# Substitutions in a minibinder against bacterial dihydrofolate reductase

The target is bacterial dihydrofolate reductase, the enzyme that reduces dihydrofolate to tetrahydrofolate. The site is a largely hydrophobic cleft formed by strands, helices and loops, and the binder is a helical protein of 65 residues.

Target sequence: MHGRVFIAVSLDGFIARKDGSLDWLPGSDGASDQPAEDFGYQQFMDGIDVLVMGRHTFETVLSFGTWPYGDKRVIVLSSQLISLPDDLPVSVEVRNSSPTQLFRDLASEDLHNAYIDGGITIQRFLAAGLIDELIITRIPTLIGEGLPLFGALAQDIPLQHRETRTFENGFVQSRYAVQSAVSSD

Starting binder: MKKKLSPKERKEKIKKLKKILEQYIKNFSPELFFPLIHILAEFEKYFTKKEIKKAFEEVKKELNQ

This is the structural model for those sequences.
């Protein structure tokens, strides 16, 4: 199993304002006749076998009223019971599992690539050593406070830079491989 | 290039687009920025970027009232 992250963040490291304000992210303005730029998201999603997210992230996705993941397998990690809406794909399920145990179970199902989404969930999987790749899109805004993308770590996690792409709207996207600290396996 | 819709189907798709944009504005989470782009790409099969931008501005005005 390989944990993969694809997420937007403010230049100063936050994934949301403390108050939830929207005005720091650019909206679609339709200023160009060019096809919509997706910053490589579809190519990333084409390589994903399963999405993993926490309850808060799942509830926010539901608030859109349109399920964005098609028939992709989605696992919602929650220690609390969650009633799934009847109109969701059968590939959506809830599990009460640690990150490590979930990856053992998914590997036994011959799955390879997991998209880990949600700031808290990303931090849990990173702390467990289960993230192999970080694709981080920096948005050209300083917001000064908010929910950080990364939390406390027991030790430094060395990264290997793979690629940086720049976009006309001022986005900078960097891809990093996470170097394994464990070679005994 | 754009898929054709009946007037009734078009009205329903615009209504759905506006609901999605409203929820994005109200419940914004950057971890869902890319899923939103993916959702909007489905509407680009039927609507121009100008039409989508117009819908977004209409929702912003309605929410600021």
């Amino acid at each position: 199993m390989h944990g993969r992250v694809f997420i937007a963040v403010s230049l100063d490291g936050f994934i949301a304002r403390k108050d939830g304000s929207l005005d720091w992210l650019p909206g679609s303005d339709g200023a160009s006749d060019q096809p919509a730029e997706d910053f490589g998201y579809q190519q990333f999603m084409d390589g994903i076998d399963v999405l993993v997210m926490g309850r808060h992230t799942f509830e926010t996705v539901l608030s859109f009223g349109t399920w964005p993941y098609g028939d992709k397998r989605v696992i919602v990690l929650s220690s609390q019971l969650i009633s799934l809406p009847d109109d969701l794909p059968v590939s959506v399920e809830v599990r009460n599992s640690s990150p490590t145990q979930l990856f053992r179970d998914l590997a036994s199902e011959d799955l390879h690539n997991a998209y880990i989404d949600g700031g808290i969930t990303i931090q849990r999987f990173l702390a467990a050593g289960l993230i192999d790749e970080l694709i981080i899109t920096r948005i050209p805004t300083l917001i000064g406070e908010g929910l950080p993308l990364f939390g406390a770590l027991a030790q430094d996690i060395p990264l290997q830079h793979r690629e940086t792409r720049t976009f006309e709207n001022g986005f900078v996207q960097s891809r990093y491989a996470v170097q394994s600290a464990v070679s005994s396996d | 290039m754009k898929k054709k819709l009946s007037p009734k189907e078009r009205k329903e798709k615009i209504k759905k687009l506006k609901k999605i944009l409203e929820q994005y504005i109200k419940n914004f989470s950057p971890e869902l920025f890319f899923p939103l782009i993916h959702i909007l790409a489905e509407f680009e099969k039927y609507f121009t970027k100008k039409e989508i931008k117009k819908a977004f501005e209409e929702v912003k005005k309605e929410l600021n009232q």

All structures and outcomes here are model predictions, so experiments could tell a different story. Each step modifies the best design so far, called the baseline, and is compared with it.

## Step 1: F34G

Binder Phe34, in the second helix, packs against the target's Phe6, Ile7, Ala8, Phe39, Tyr41 and Thr137. With glycine there, the design comes out behind in the prediction and cannot be placed reliably. The starting design probably depends on this ring to hold it in the cleft, and remains the baseline.

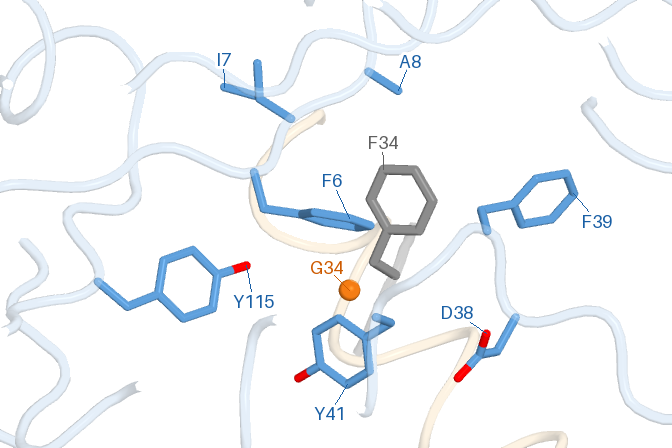
F34G near target Phe6, Phe39 and Tyr41, with the old side chain gray, the new residue orange and the target blue. Only one of the repeated predictions is pictured each time, with dashes for its possible hydrogen bonds; the text goes by what most predictions agree on, which may be fewer bonds.

## Step 2: P30L + K49Q

Binder Pro30, in the loop between the first two helices, rests on target Ile15 and Ala16. Lys49, in the third helix, contacts target Ala36 and hydrogen-bonds to the backbone of Gln34.

The pair comes out far ahead in the prediction and becomes the baseline. Leu30 nestles among target Ala8, Val9, Ile15, Leu22 and Ile139 and makes a backbone hydrogen bond with Ile15, while Gln49 only grazes the target. Leucine offers greater reach and the backbone NH that proline lacks, making it the likelier contributor, though neither substitution is tested alone.

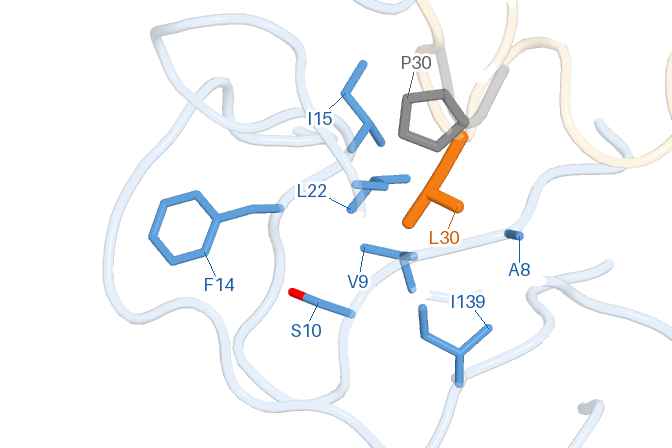
P30L among target Ala8, Val9, Ile15, Leu22 and Ile139.

## Step 3: K16D

Binder Lys16, in the first helix, just brushes target Thr66. Reversing its charge leaves the prediction about level, and the baseline stands. Asp16 has no lasting target contact, so the position seems peripheral.

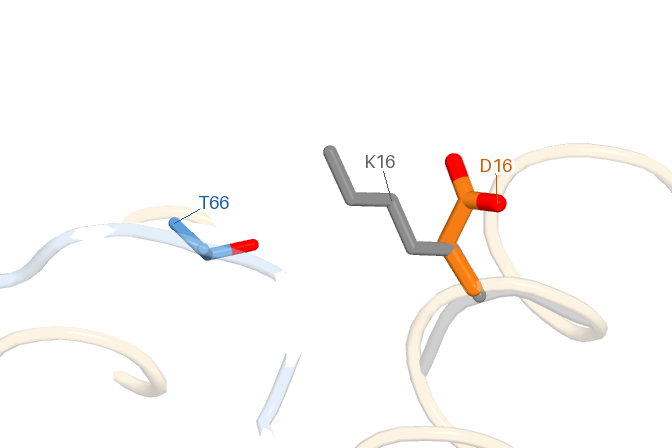
K16D beside target Thr66.

## Step 4: F33N + I37S

In the binder's second helix, Phe33 contacts target Ala8, Trp24, Pro26 and Phe171, and Ile37 contacts Pro26 and Asp38. The prediction puts this variant far behind, with no dependable placement, and it is dropped. Smaller polar side chains probably cover this surface poorly, but the loss cannot be assigned to either one.

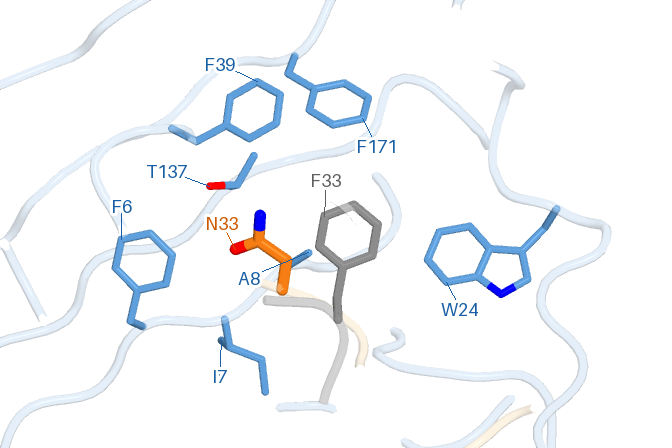
F33N with target Ala8, Trp24 and Phe171.

## Step 5: Y24F + Q49N

Binder Tyr24, in the first helix, lies along target Trp24, Leu25 and Pro26 and hydrogen-bonds to the Trp24 backbone. Binder Gln49 skims target Gly27, Ala31 and Ala36.

The result is roughly even with the baseline, which is kept. The new Phe24 rests on target Leu22 and Phe64, and Asn49 on Gly27. The tyrosine's hydrogen bond appears dispensable, perhaps because the ring finds other hydrophobic partners.

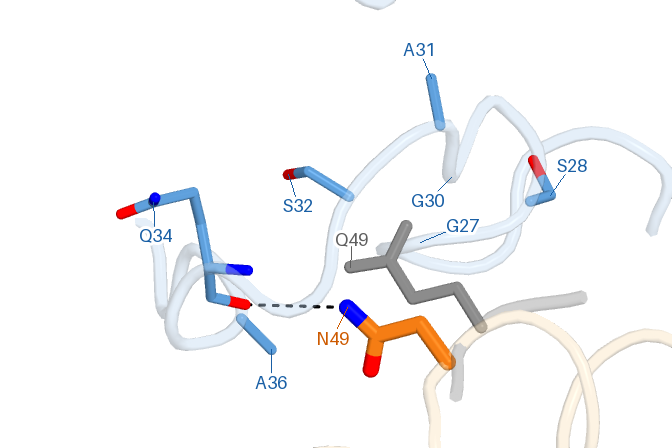
Q49N near target Gly27, Ala31 and Ala36.

## Step 6: I25T

Binder Ile25, at the end of the first helix, lightly touches target Ser21 and Leu22. Threonine makes little difference to the prediction and is not retained. It only grazes target Gly20, suggesting there is little packing here to lose.

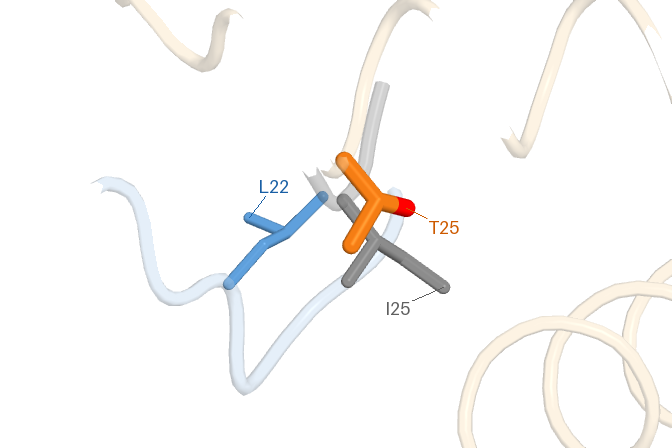
I25T beside target Leu22.

## Step 7: I25L + L30N

Binder Ile25 has only its light contacts, whereas Leu30 occupies the pocket lined by target Ala8, Val9, Ile15, Leu22 and Ile139. This design falls far behind in the prediction, settles on no clear binding mode and is discarded. Since position 25 tolerates threonine, the likelier cause is asparagine's polar amide in a hydrophobic pocket.

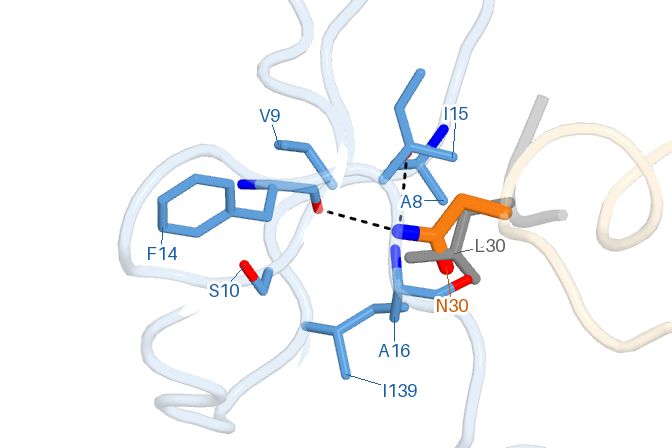
L30N with target Ala8, Val9, Ile15 and Ile139.

## Step 8: S29K + F34M

Binder Ser29, in the loop, hydrogen-bonds to the backbone of target Ile15, and Phe34 still sits against target Phe6, Phe39, Tyr41 and their neighbors. Together the substitutions come out far behind, so the baseline holds. Their contacts cannot be modelled with confidence. Lysine may crowd the loop, or methionine may fit poorly in the ring's place.

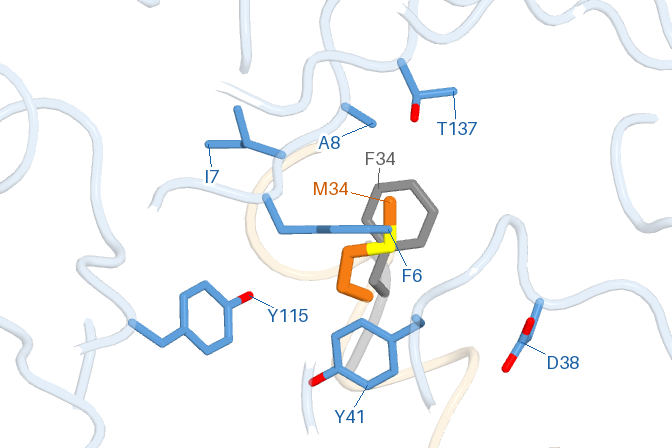
F34M near target Phe6, Tyr41 and Thr137.

## Step 9: M1Q + S29G

Binder Met1, at the N-terminus, makes no sustained target contact, while Ser29 has its bond to target Ile15. The pair comes out behind in the prediction and is set aside. Gln1 also stays clear of the target, and Gly29 only brushes Ile15 and Ala16. Glycine may loosen the loop, though its effect is not isolated.

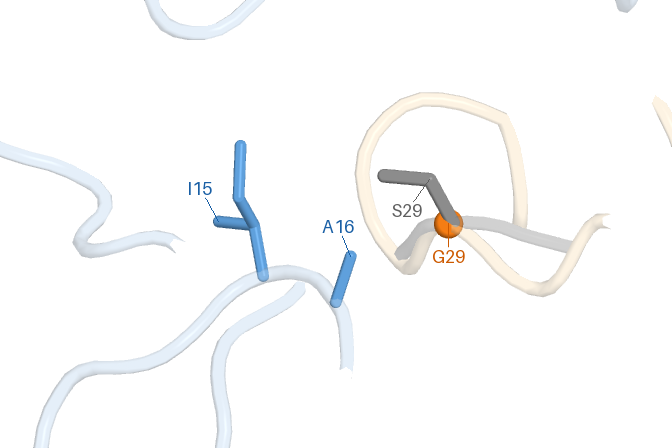
S29G beside target Ile15 and Ala16.

## Step 10: E31R

Binder Glu31, in the loop, contacts target Ile7, Ile15 and Gly118 and hydrogen-bonds to Thr57 and the Gly119 backbone. Arginine puts the design behind the baseline and is not kept. Arg31 retains the target's Ile15 and Thr57 as partners but loses the rest. Backbone NH groups at a helix start, as around Gly119, suit a carboxylate, so a longer, positive side chain is probably a poor match.

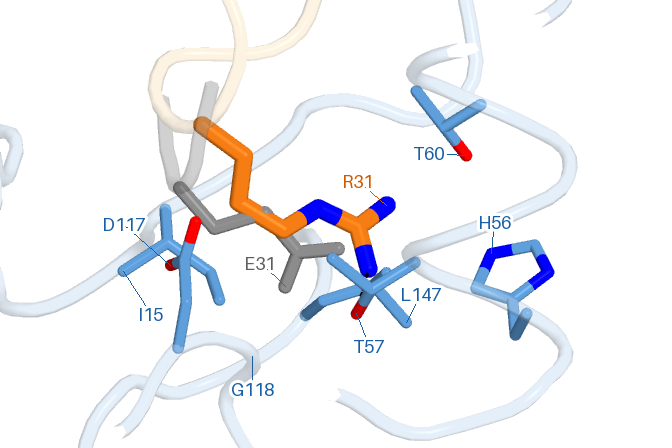
E31R with target Ile15, Thr57 and Gly118.

## Step 11: S29D

Binder Ser29, bonded to the target's Ile15 backbone, now changes alone. The prediction is essentially a tie, leaving the baseline in place. Asp29 merely skims target Ile15 and Ala16, so losing the serine's bond is unlikely by itself to explain steps 8 and 9.

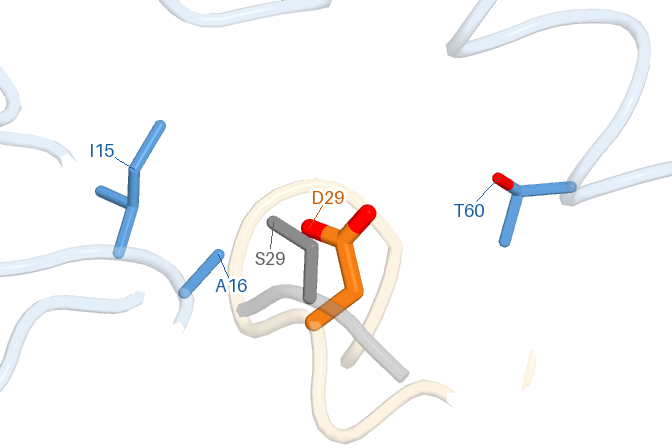
S29D near target Ile15, Ala16 and Thr60.

## Step 12: F28G + K53N

Binder Phe28, in the loop, lies against target Leu22 and Phe64, and Lys53, in the third helix, hardly reaches target Ser28. This combination comes out ahead in the prediction and is the new baseline.

Gly28 makes only glancing contacts, while Asn53 packs against target Gly27 and Ser28 and hydrogen-bonds to the Ser28 backbone. Binder Tyr24 shifts from target Trp24 to Phe64, and Leu30 gains contact with target Trp24. The gain could come from the new bond, from room for the loop to settle, or both.

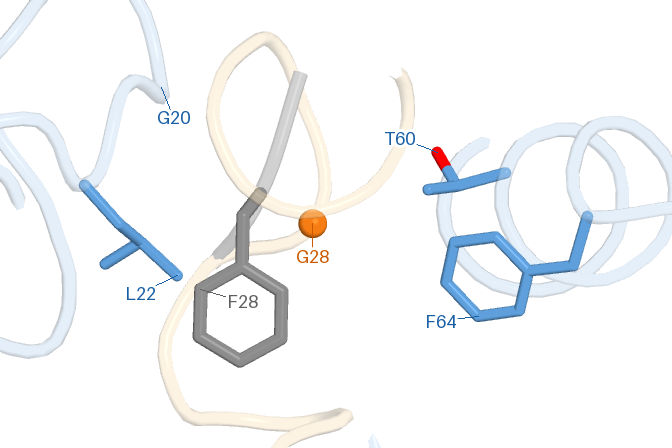
F28G with target Gly20, Leu22, Thr60 and Phe64.

## Step 13: K50F

Binder Lys50, in the third helix, has no regular partner on the target. With phenylalanine the design comes out about level, and lysine stays. The ring only brushes target Gly30 and apparently finds no pocket.

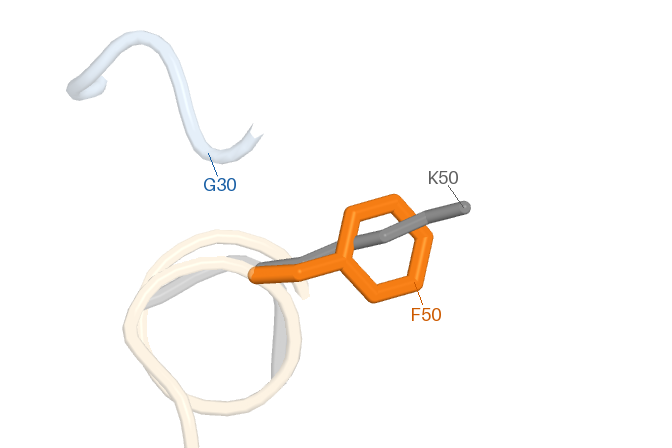
K50F beside target Gly30.

## Step 14: Q49E

Binder Gln49 now rests on target Ala36. Glutamate moves the prediction neither ahead nor behind and is not carried forward. Glu49 contacts and hydrogen-bonds to target Ser28 instead, an apparently even trade.

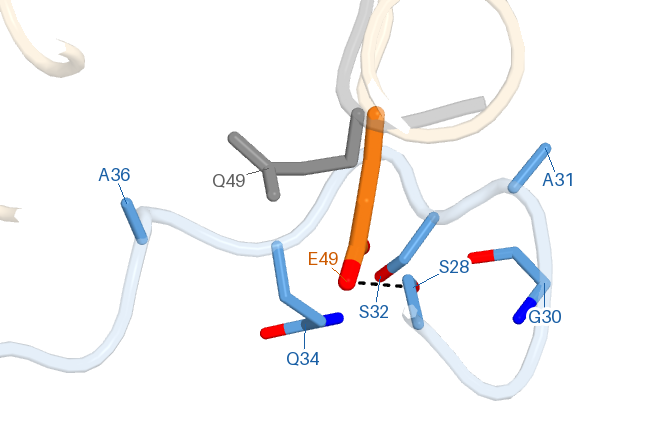
Q49E near target Ser28 and Ala36.

## Step 15: K26H + L30F

Binder Lys26, at the end of the first helix, grazes target Asp19, Gly20 and Ser21. Leu30 fills its pocket, which now includes target Trp24. The variant comes out behind in the prediction, so the baseline is unchanged.

His26 remains marginal. Phe30 keeps the backbone bond to target Ile15 and reaches Ser10 and Ile143, but loses Trp24, and binder Glu31 no longer packs against target Thr57. The larger ring may displace the loop, although histidine could share the cost.

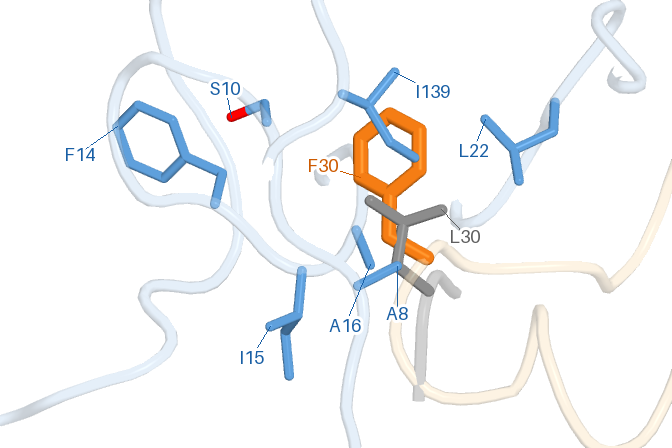
L30F among target Ala8, Ser10, Ile15, Leu22 and Ile139.

## Step 16: F34G

Binder Phe34 contacts the same target residues as in step 1, including Phe6, Ala8 and Thr137. On this baseline, glycine comes out ahead in the prediction and is adopted.

Gly34 has only faint contacts, but binder Phe33 picks up target Phe6 and Thr137, and Leu30 adds a backbone hydrogen bond with target Ala8. With the intervening substitutions holding the binder in place, removing the ring may let its neighbors sit deeper. The starting design presumably lacked that support.

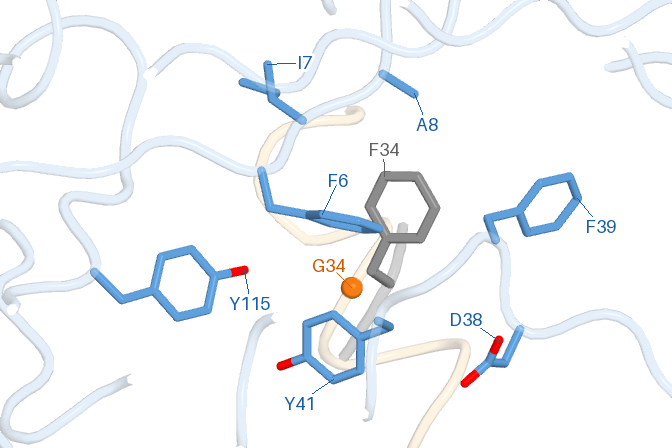
F34G near target Phe6, Ala8, Tyr41 and Tyr115.

## The final design

The best design carries F28G + P30L + F34G + K49Q + K53N. It comes out far ahead of the start in the prediction, with a confidently modelled interface.

Final binder: MKKKLSPKERKEKIKKLKKILEQYIKNGSLELFGPLIHILAEFEKYFTQKEINKAFEEVKKELNQ

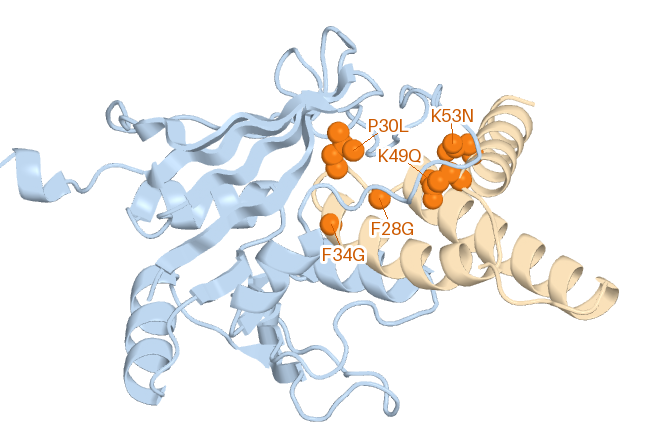
The final complex, with the target pale blue, the binder pale orange and side chains that differ from the start as orange spheres.

## What this target wants

The predictions favor an interface centered on binder positions 30 to 33. Position 30 suits leucine, which fills the target's Ala8, Val9, Ile15 and Ile139 pocket while its backbone bonds to Ala8 and Ile15. Position 31 suits glutamate, facing target Thr57 and Gly119. An aromatic at 33 and an aliphatic residue at 37 cover target Phe6 and Phe39. Binder Leu32, Pro35 and Ile39 add hydrophobic packing around target Phe64 and Pro68, though they are never varied.

Glycine at 34 is favored only in the later design, which already has Leu30, Gln49, Gly28 and Asn53, the last pair favored jointly. Binder positions 16, 25, 49 and 50 look tolerant, and extra contacts at the rim bring no assured gain.

The predictions disfavor arginine at 31 and, from paired substitutions only, asparagine or phenylalanine at 30, small polar residues at 33 and 37, glycine at 29, and Lys29 with Met34.